# Side-chain swaps in a nanobody against an Azospirillum TerB protein

The target is a TerB family tellurite resistance protein from Azospirillum, possibly a single domain of it.

Target sequence: MANIDDTPNTASNIGPNEDEAQAVAAGCALLATVEDADPGTVRERLRALLSAANLPPDTLDEAARAFDGHTRHIQDDPTAGEADAMGLLRQVKGDVNAAKRTMETCRDAADGNGGLSPAQAAMARKLCESLNLSPTQFGL

Starting nanobody, numbered sequentially rather than by an antibody scheme: QVQLVETGGGLVQPGGSLRLSCTASGFTLEFGKTTWYRQAPGKQRELVAVIRPISGRTNYTDSVRGRFTISRDNTKNMVYLQMNSLKPEDTAVYYCNVNGGDSWGQGTQVTVSS

Here is the predicted structure of the unmutated complex.
Amino acid sequence: MANIDDTPNTASNIGPNEDEAQAVAAGCALLATVEDADPGTVRERLRALLSAANLPPDTLDEAARAFDGHTRHIQDDPTAGEADAMGLLRQVKGDVNAAKRTMETCRDAADGNGGLSPAQAAMARKLCESLNLSPTQFGL
Amino acid sequence: QVQLVETGGGLVQPGGSLRLSCTASGFTLEFGKTTWYRQAPGKQRELVAVIRPISGRTNYTDSVRGRFTISRDNTKNMVYLQMNSLKPEDTAVYYCNVNGGDSWGQGTQVTVSS
Repeated sequence: MANIDDTPNTASNIGPNEDEAQAVAAGCALLATVEDADPGTVRERLRALLSAANLPPDTLDEAARAFDGHTRHIQDDPTAGEADAMGLLRQVKGDVNAAKRTMETCRDAADGNGGLSPAQAAMARKLCESLNLSPTQFGL
Repeated sequence: QVQLVETGGGLVQPGGSLRLSCTASGFTLEFGKTTWYRQAPGKQRELVAVIRPISGRTNYTDSVRGRFTISRDNTKNMVYLQMNSLKPEDTAVYYCNVNGGDSWGQGTQVTVSS
């Protein structure tokens, strides 16, 4: 996939890949904090998926830190934590290909041996709605 | 829905300083990307400074680097733009934005004139 934001931003050295990684981390945190989810397992799979996508080490570390921050925020204040994570997730909404990749990565990070739990599937449908994506595209 | 309020603008002489403030209702700024933009009369809105969520990593457009500092106070849910060594070309309405959203405040006017 070509990088849609090829024009340099003179105020930032951080391209769309970093914004997308932040959105993925937020979505993963939402899926990791539903009833009976295991945040540690989601975190490990997120790191593996981002590493396989050849993200720079700094971007990978920032995404892991973002996952941890959102997870704690949601656990401490579920209403505010969910809203803030959804807000960051929505930054990819304007690029349908980035939104689809984000949703695929979040689904795959949360998927255990046998698919998403009912609580995770319900949250995954909320993520799709927030990104204007059809859940059926992702097996939901 | 996110509502943004910018404050702290004013009239200053060249070489002076101002501190702008951005506050948000309905969002915790620690968990969002906050960007300051500015727009001079007859010109397009331009990016000035950015602070990343959680880590707080910052960056600046070249014309303000070394003179402006963006920062975040998570306790007060505020983002600041400290503007030092102001020049007439810094004259603009300054706006903050979160996560590249469509919500904009009224902005705050900064005028640098002798």

All structures and outcomes here are computed predictions, and none comes from an experiment.

## 1. p.Thr28Arg

The p.Thr28Arg mutant is predicted to bind far worse than the starting nanobody, which remains the template, meaning the best design so far. Thr28, in the binder's CDR1, hydrogen bonds to target Asp84 through both its side chain and its backbone. Arginine might seem a natural partner for aspartate, but the mutant cannot be placed reliably on the target. Its long side chain probably cannot reproduce threonine's close-range geometry.

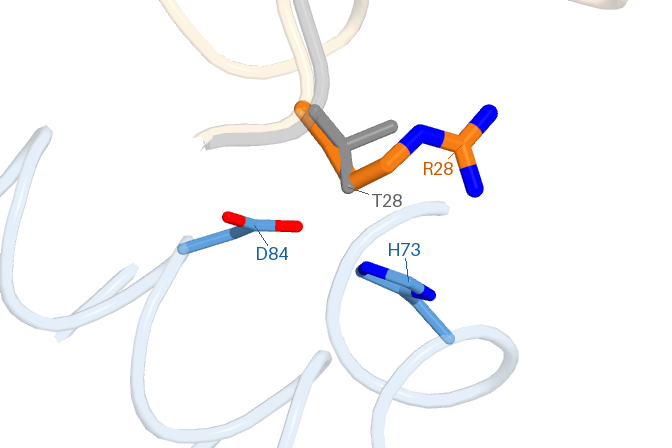
The p.Thr28Arg swap, overlaid on the template's pose near target His73 and Asp84, with the old side chain gray, the new one orange and target residues blue. These views use one predicted model apiece and draw its polar contacts as dashes; only those that persist from model to model count as bonds in the text.

## 2. p.Thr28Leu

With p.Thr28Leu, predicted affinity decreases sharply, and the template is kept. Leucine has no hydroxyl to offer target Asp84, and no dependable pose emerges. A hydrocarbon beside a carboxylate is plausibly a poor replacement for a hydrogen bond.

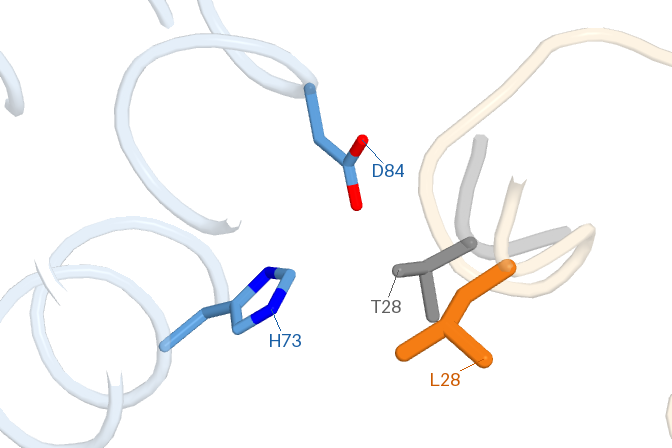
The p.Thr28Leu swap near target His73 and Asp84.

## 3. p.Phe31Met

The CDR1 swap p.Phe31Met is predicted to be strongly deleterious and is discarded. The binder's Phe31 lies against Gly69, His70 and His73 on a target helix, where glycine leaves room for a flat ring. Methionine is hydrophobic but flexible, and the mutant's placement is uncertain, suggesting that shape matters here.

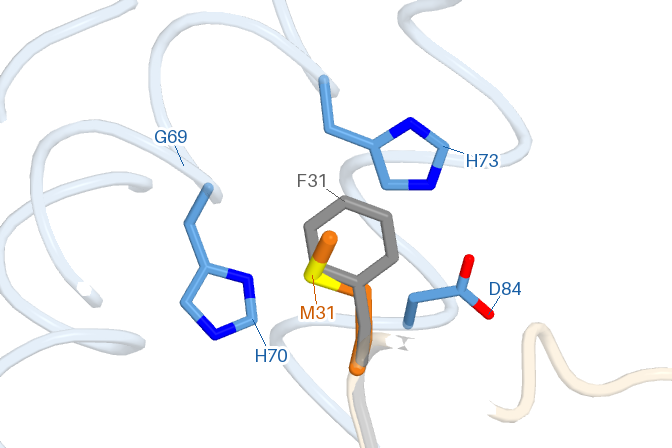
The p.Phe31Met swap, overlaid on the template's pose beside target Gly69, His70 and His73.

## 4. p.Phe31Asn and p.Arg52Leu

Combining p.Phe31Asn with p.Arg52Leu gives a mutant much less likely to bind, by the model. It gives up both the ring against the target helix and the salt bridge from Arg52, in CDR2, to target Asp19. No reliable complex is found, and the effects of the swaps cannot be separated. Neither is retained.

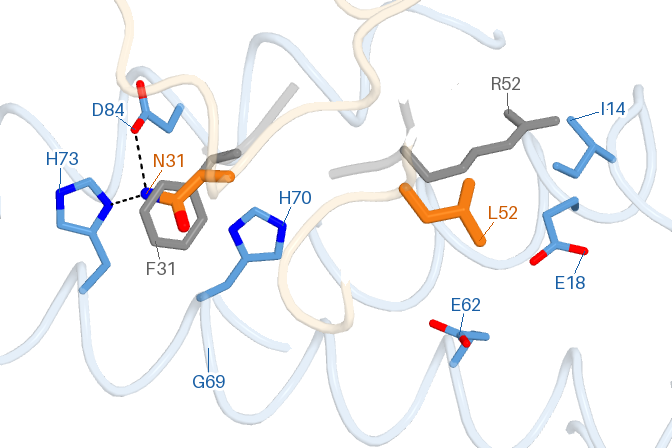
The p.Phe31Asn and p.Arg52Leu swaps, with target Glu18, Glu62, Gly69, His70 and His73.

## 5. p.Phe31Pro and p.Asn99Tyr

Together, p.Phe31Pro and p.Asn99Tyr are predicted to be highly deleterious, so the template stands. In CDR3, Asn99 hydrogen bonds to the backbone of target Gly87 and rests against Leu88. Tyrosine may be too bulky there, while proline removes the aromatic ring at 31 and constrains the CDR1 backbone. Either could account for the lack of a trustworthy pose.

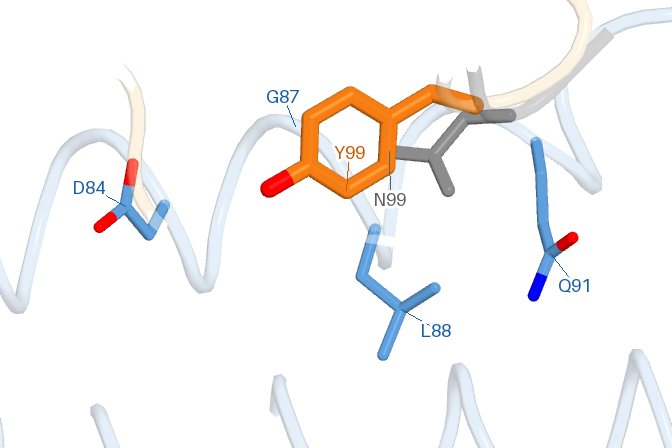
The p.Asn99Tyr swap, overlaid on the template's pose near target Gly87, Leu88 and Gln91.

## 6. p.Thr28Asn

Predicted affinity falls steeply with p.Thr28Asn, which is set aside. Asparagine can donate hydrogen bonds, yet the model finds no convincing pose to replace the one in which Thr28 holds target Asp84. Taken with arginine and leucine, this suggests that the site needs threonine's compact shape and precisely placed hydroxyl.

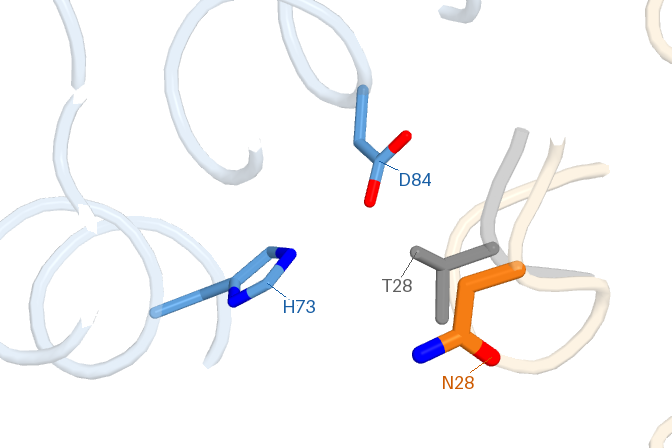
The p.Thr28Asn swap beside target His73 and Asp84.

## 7. p.Phe27Met

The p.Phe27Met mutant is predicted to bind far better and becomes the template. Phe27, in CDR1, presses against target Asp84, whereas methionine only grazes it. The binder shifts, and its Arg52 gains contact with target Glu18. Removing a rigid ring from beside the carboxylate may let the whole nanobody settle more comfortably, although the contacts alone do not explain so large a gain.

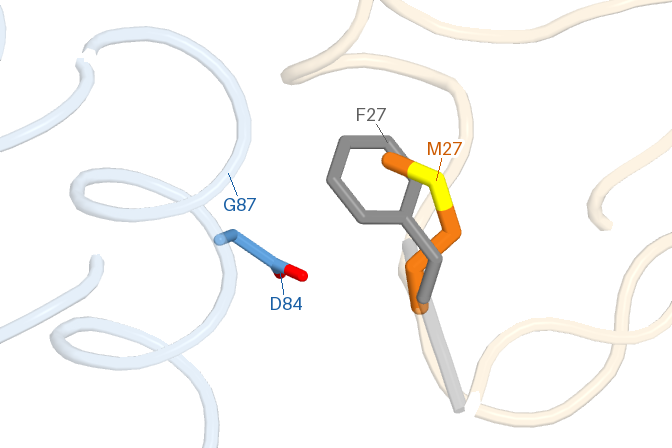
The p.Phe27Met swap near target Asp84 and Gly87.

## 8. p.Phe31Tyr and p.Gly100Asn

Predicted affinity increases with p.Phe31Tyr and p.Gly100Asn, and both enter the template. Tyr31 keeps phenylalanine's contacts with target Gly69, His70, His73 and Asp84, and adds a hydrogen bond from its backbone to His70. In CDR3, Gly100 has no lasting contact, but Asn100 lies against target Gln91 and hydrogen bonds to that residue's backbone and to Asp19.

The pose also moves. The binder's Arg52 loses its salt bridge to Asp19 and meets Glu62, Arg57 switches its salt bridge from Glu18 to Asp58, and Ile54 leaves Ala66. The new polar contacts plausibly help, but this mutant cannot assign credit to either swap.

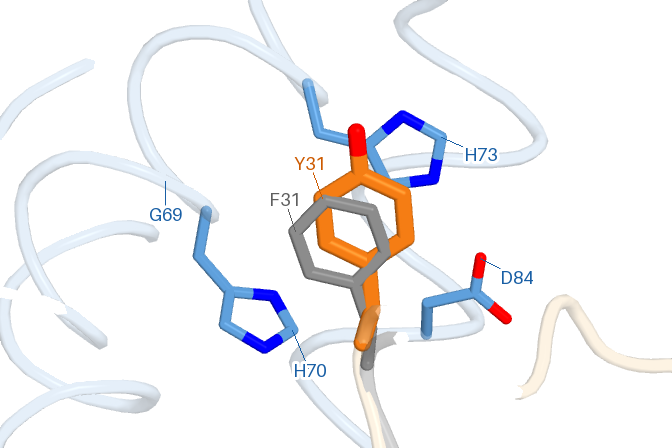
The p.Phe31Tyr swap against target Gly69, His70, His73 and Asp84.

## 9. p.Met27Lys

By the model, p.Met27Lys makes the nanobody much less likely to bind, so Met27 stays. Where methionine brushes target Asp84, lysine brings a positive charge close to target Arg90. The binder also loses Thr28's backbone hydrogen bond to Asp84, Pro53's contact with Gln22 and Ile54's contact with Arg65. Charge repulsion is a likely cause, with effects that reach into CDR2.

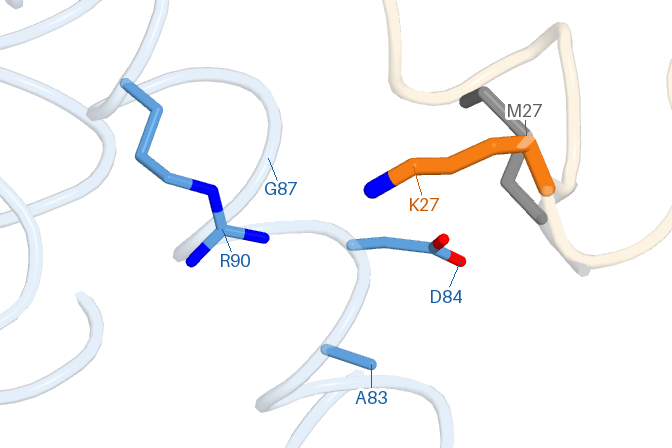
The p.Met27Lys swap near target Asp84, Gly87 and Arg90.

## 10. p.Ile54Val

The CDR2 swap p.Ile54Val is predicted to be beneficial and is carried forward. Isoleucine touches target Arg65 and Gly69, while the shorter valine fits against both and also Ala66. The gain comes even though the binder's Tyr31 loses contact with Asp84 and Asn100 loses its hydrogen bond to the Gln91 backbone. A smaller branched side chain seems to sit more snugly on this shallow helical surface.

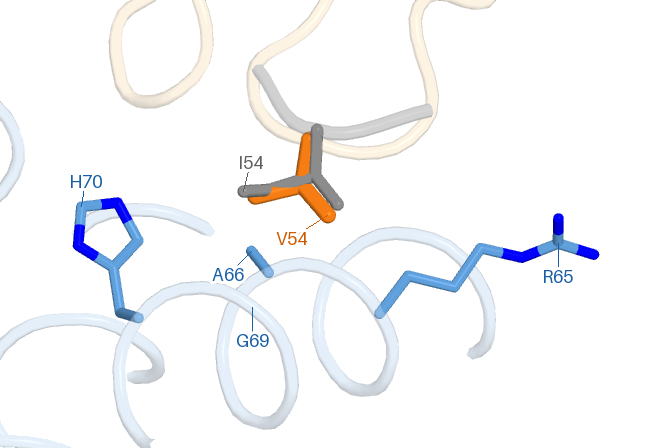
The p.Ile54Val swap against target Arg65, Ala66 and Gly69.

## 11. p.Tyr31Phe

Reverting with p.Tyr31Phe is predicted to be neutral, and the template keeps tyrosine. Despite a shift in pose, phenylalanine preserves the contacts with target Gly69, His70 and His73, including the backbone hydrogen bond to His70. The ring therefore appears to matter more than the hydroxyl. This hints that Asn100 supplied the gain in mutant 8, though that swap is never tested alone.

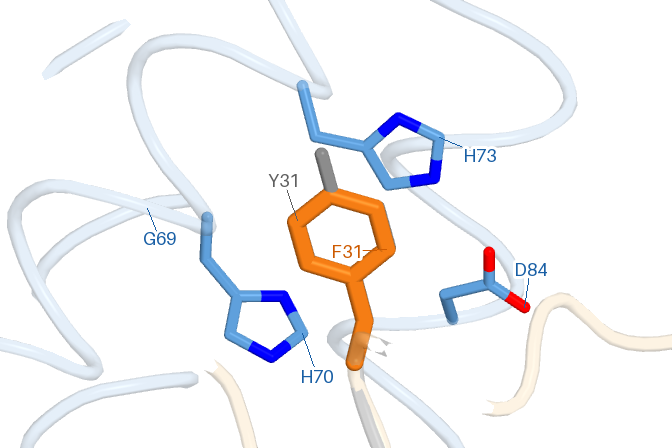
The p.Tyr31Phe swap beside target Gly69, His70 and His73.

## 12. p.Val54Ser

The p.Val54Ser mutant is predicted to bind worse, and valine is retained. Serine only skims target Arg65, Ala66 and Gly69, which valine covers closely. Being smaller and polar, it probably buries too little surface. Of the side chains tried here, valine seems the best size.

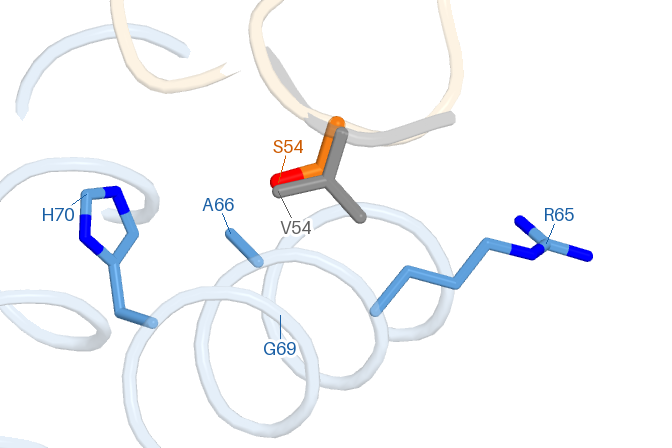
The p.Val54Ser swap near target Arg65, Ala66 and Gly69.

## 13. p.Arg57His

Predicted affinity is essentially unchanged by p.Arg57His, which is not adopted. In CDR2, Arg57 forms salt bridges with target Asp58 and Glu62. In a shifted pose, histidine still lies against Glu62 and hydrogen bonds to it. A polar contact apparently suffices, perhaps because salt bridges at a protein surface must compete with water.

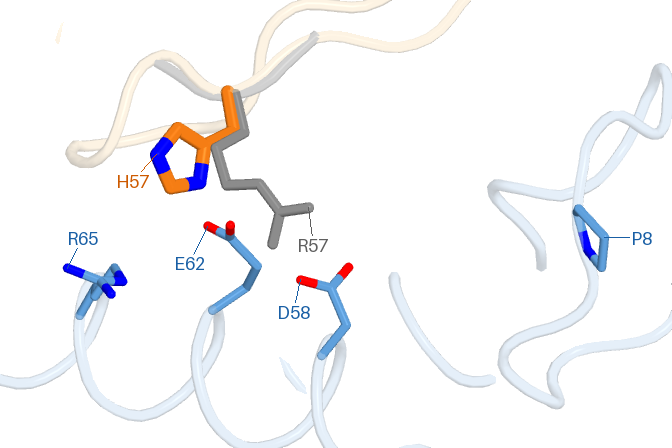
The p.Arg57His swap near target Asp58, Glu62 and Arg65.

## 14. p.Lys33Asn

With p.Lys33Asn in CDR1, the nanobody is about as likely to bind, by the model, and the template is unchanged. Lysine's salt bridge to target Asp19 gives way to a hydrogen bond from asparagine to Gln91. As the binder moves, Asn100 regains its bond to the Gln91 backbone, and Arg57 loses its salt bridge to Glu62. These gains and losses seem to balance.

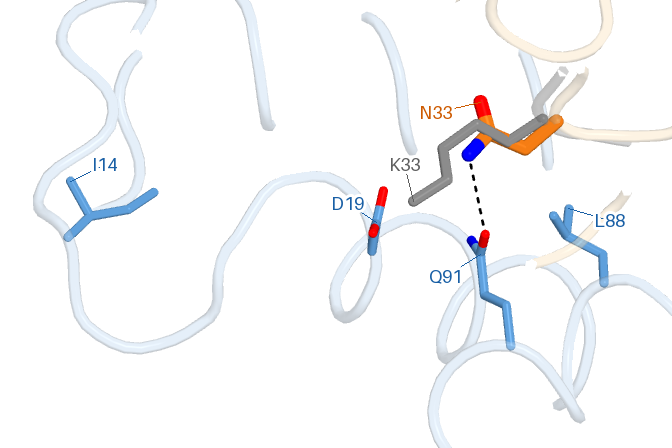
The p.Lys33Asn swap with target Asp19, Leu88 and Gln91.

## 15. p.Arg52Gly

The swap p.Arg52Gly is predicted to be neutral, so Arg52 remains. Arginine touches target Glu18 and Glu62 and forms a salt bridge with Glu18, whereas glycine makes no persistent contact. The pose adjusts, with the binder's Arg57 turning from Glu62 to pair with Glu18, and Asn100 bonding to the Gln91 backbone. The neighbouring arginine may thus cover for the missing one.

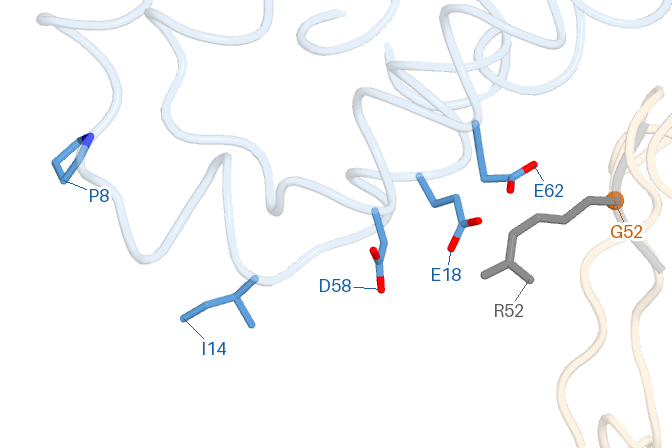
The p.Arg52Gly swap near target Glu18, Asp58 and Glu62.

## 16. p.Lys33Tyr and p.Arg52Asn

The mutant carrying p.Lys33Tyr and p.Arg52Asn is predicted to bind far worse and is dropped. It removes the side chains that pair with target Asp19 and Glu18, and its position on the target is unresolved. Each position tolerates a different swap alone, so the cause may be the loss of both charges at once, or a poor fit of either new residue.

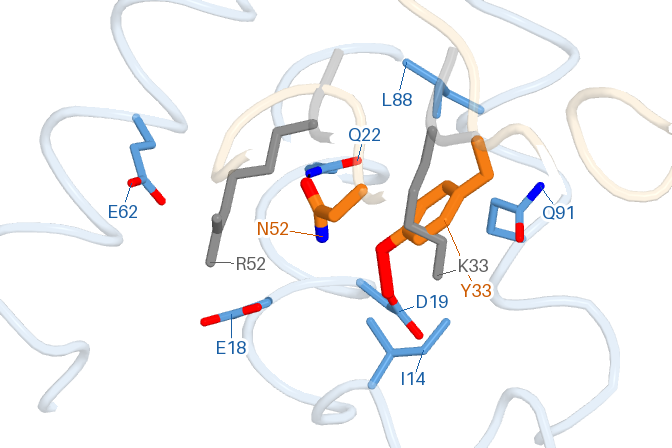
The p.Lys33Tyr and p.Arg52Asn swaps near target Glu18, Asp19, Gln22 and Glu62.

## What the target wants from a binder

The best design carries p.Phe27Met, p.Phe31Tyr, p.Ile54Val and p.Gly100Asn. It has a confidently modelled interface and is predicted to bind far better than the starting nanobody.

Final sequence: QVQLVETGGGLVQPGGSLRLSCTASGMTLEYGKTTWYRQAPGKQRELVAVIRPVSGRTNYTDSVRGRFTISRDNTKNMVYLQMNSLKPEDTAVYYCNVNNGDSWGQGTQVTVSS

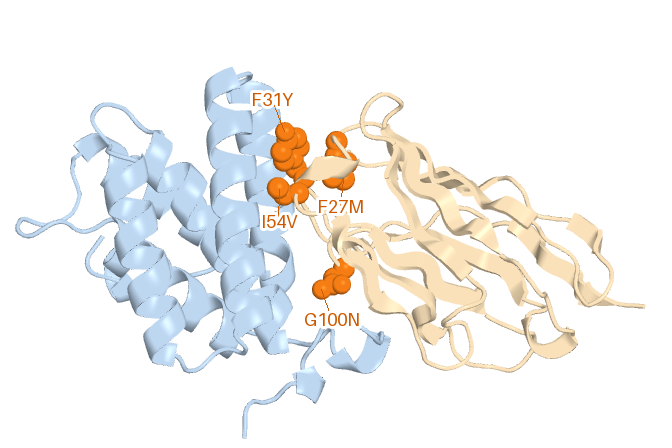
The final complex, with the target pale blue, the binder pale orange and side chains that differ from the start shown as orange spheres.

In the binder's CDR1, the predictions favor threonine at 28 to hydrogen bond with target Asp84, and an aromatic ring at 31 against Gly69, His70 and His73. At 27 they favor flexible, uncharged methionine. In CDR2, they prefer compact, hydrophobic valine at 54 against target Arg65, Ala66 and Gly69.

The target's acidic Glu18, Asp19, Asp58 and Glu62 suit basic or polar partners at binder positions 33, 52, 57 and 100, although Lys33, Arg52 and Arg57 can each be replaced singly. Binder Val50, Pro53, Ser55 and Asn99 complete the modelled interface, meeting Ile14, Gln22 and Leu88, Glu62, and Gly87 and Leu88 respectively, but none is varied alone.

The predictions argue against a positive charge at 27 near target Arg90, replacing Thr28, losing the ring at 31 or shrinking 54 to serine. More tentatively, they discourage removing the charges at 33 and 52 together.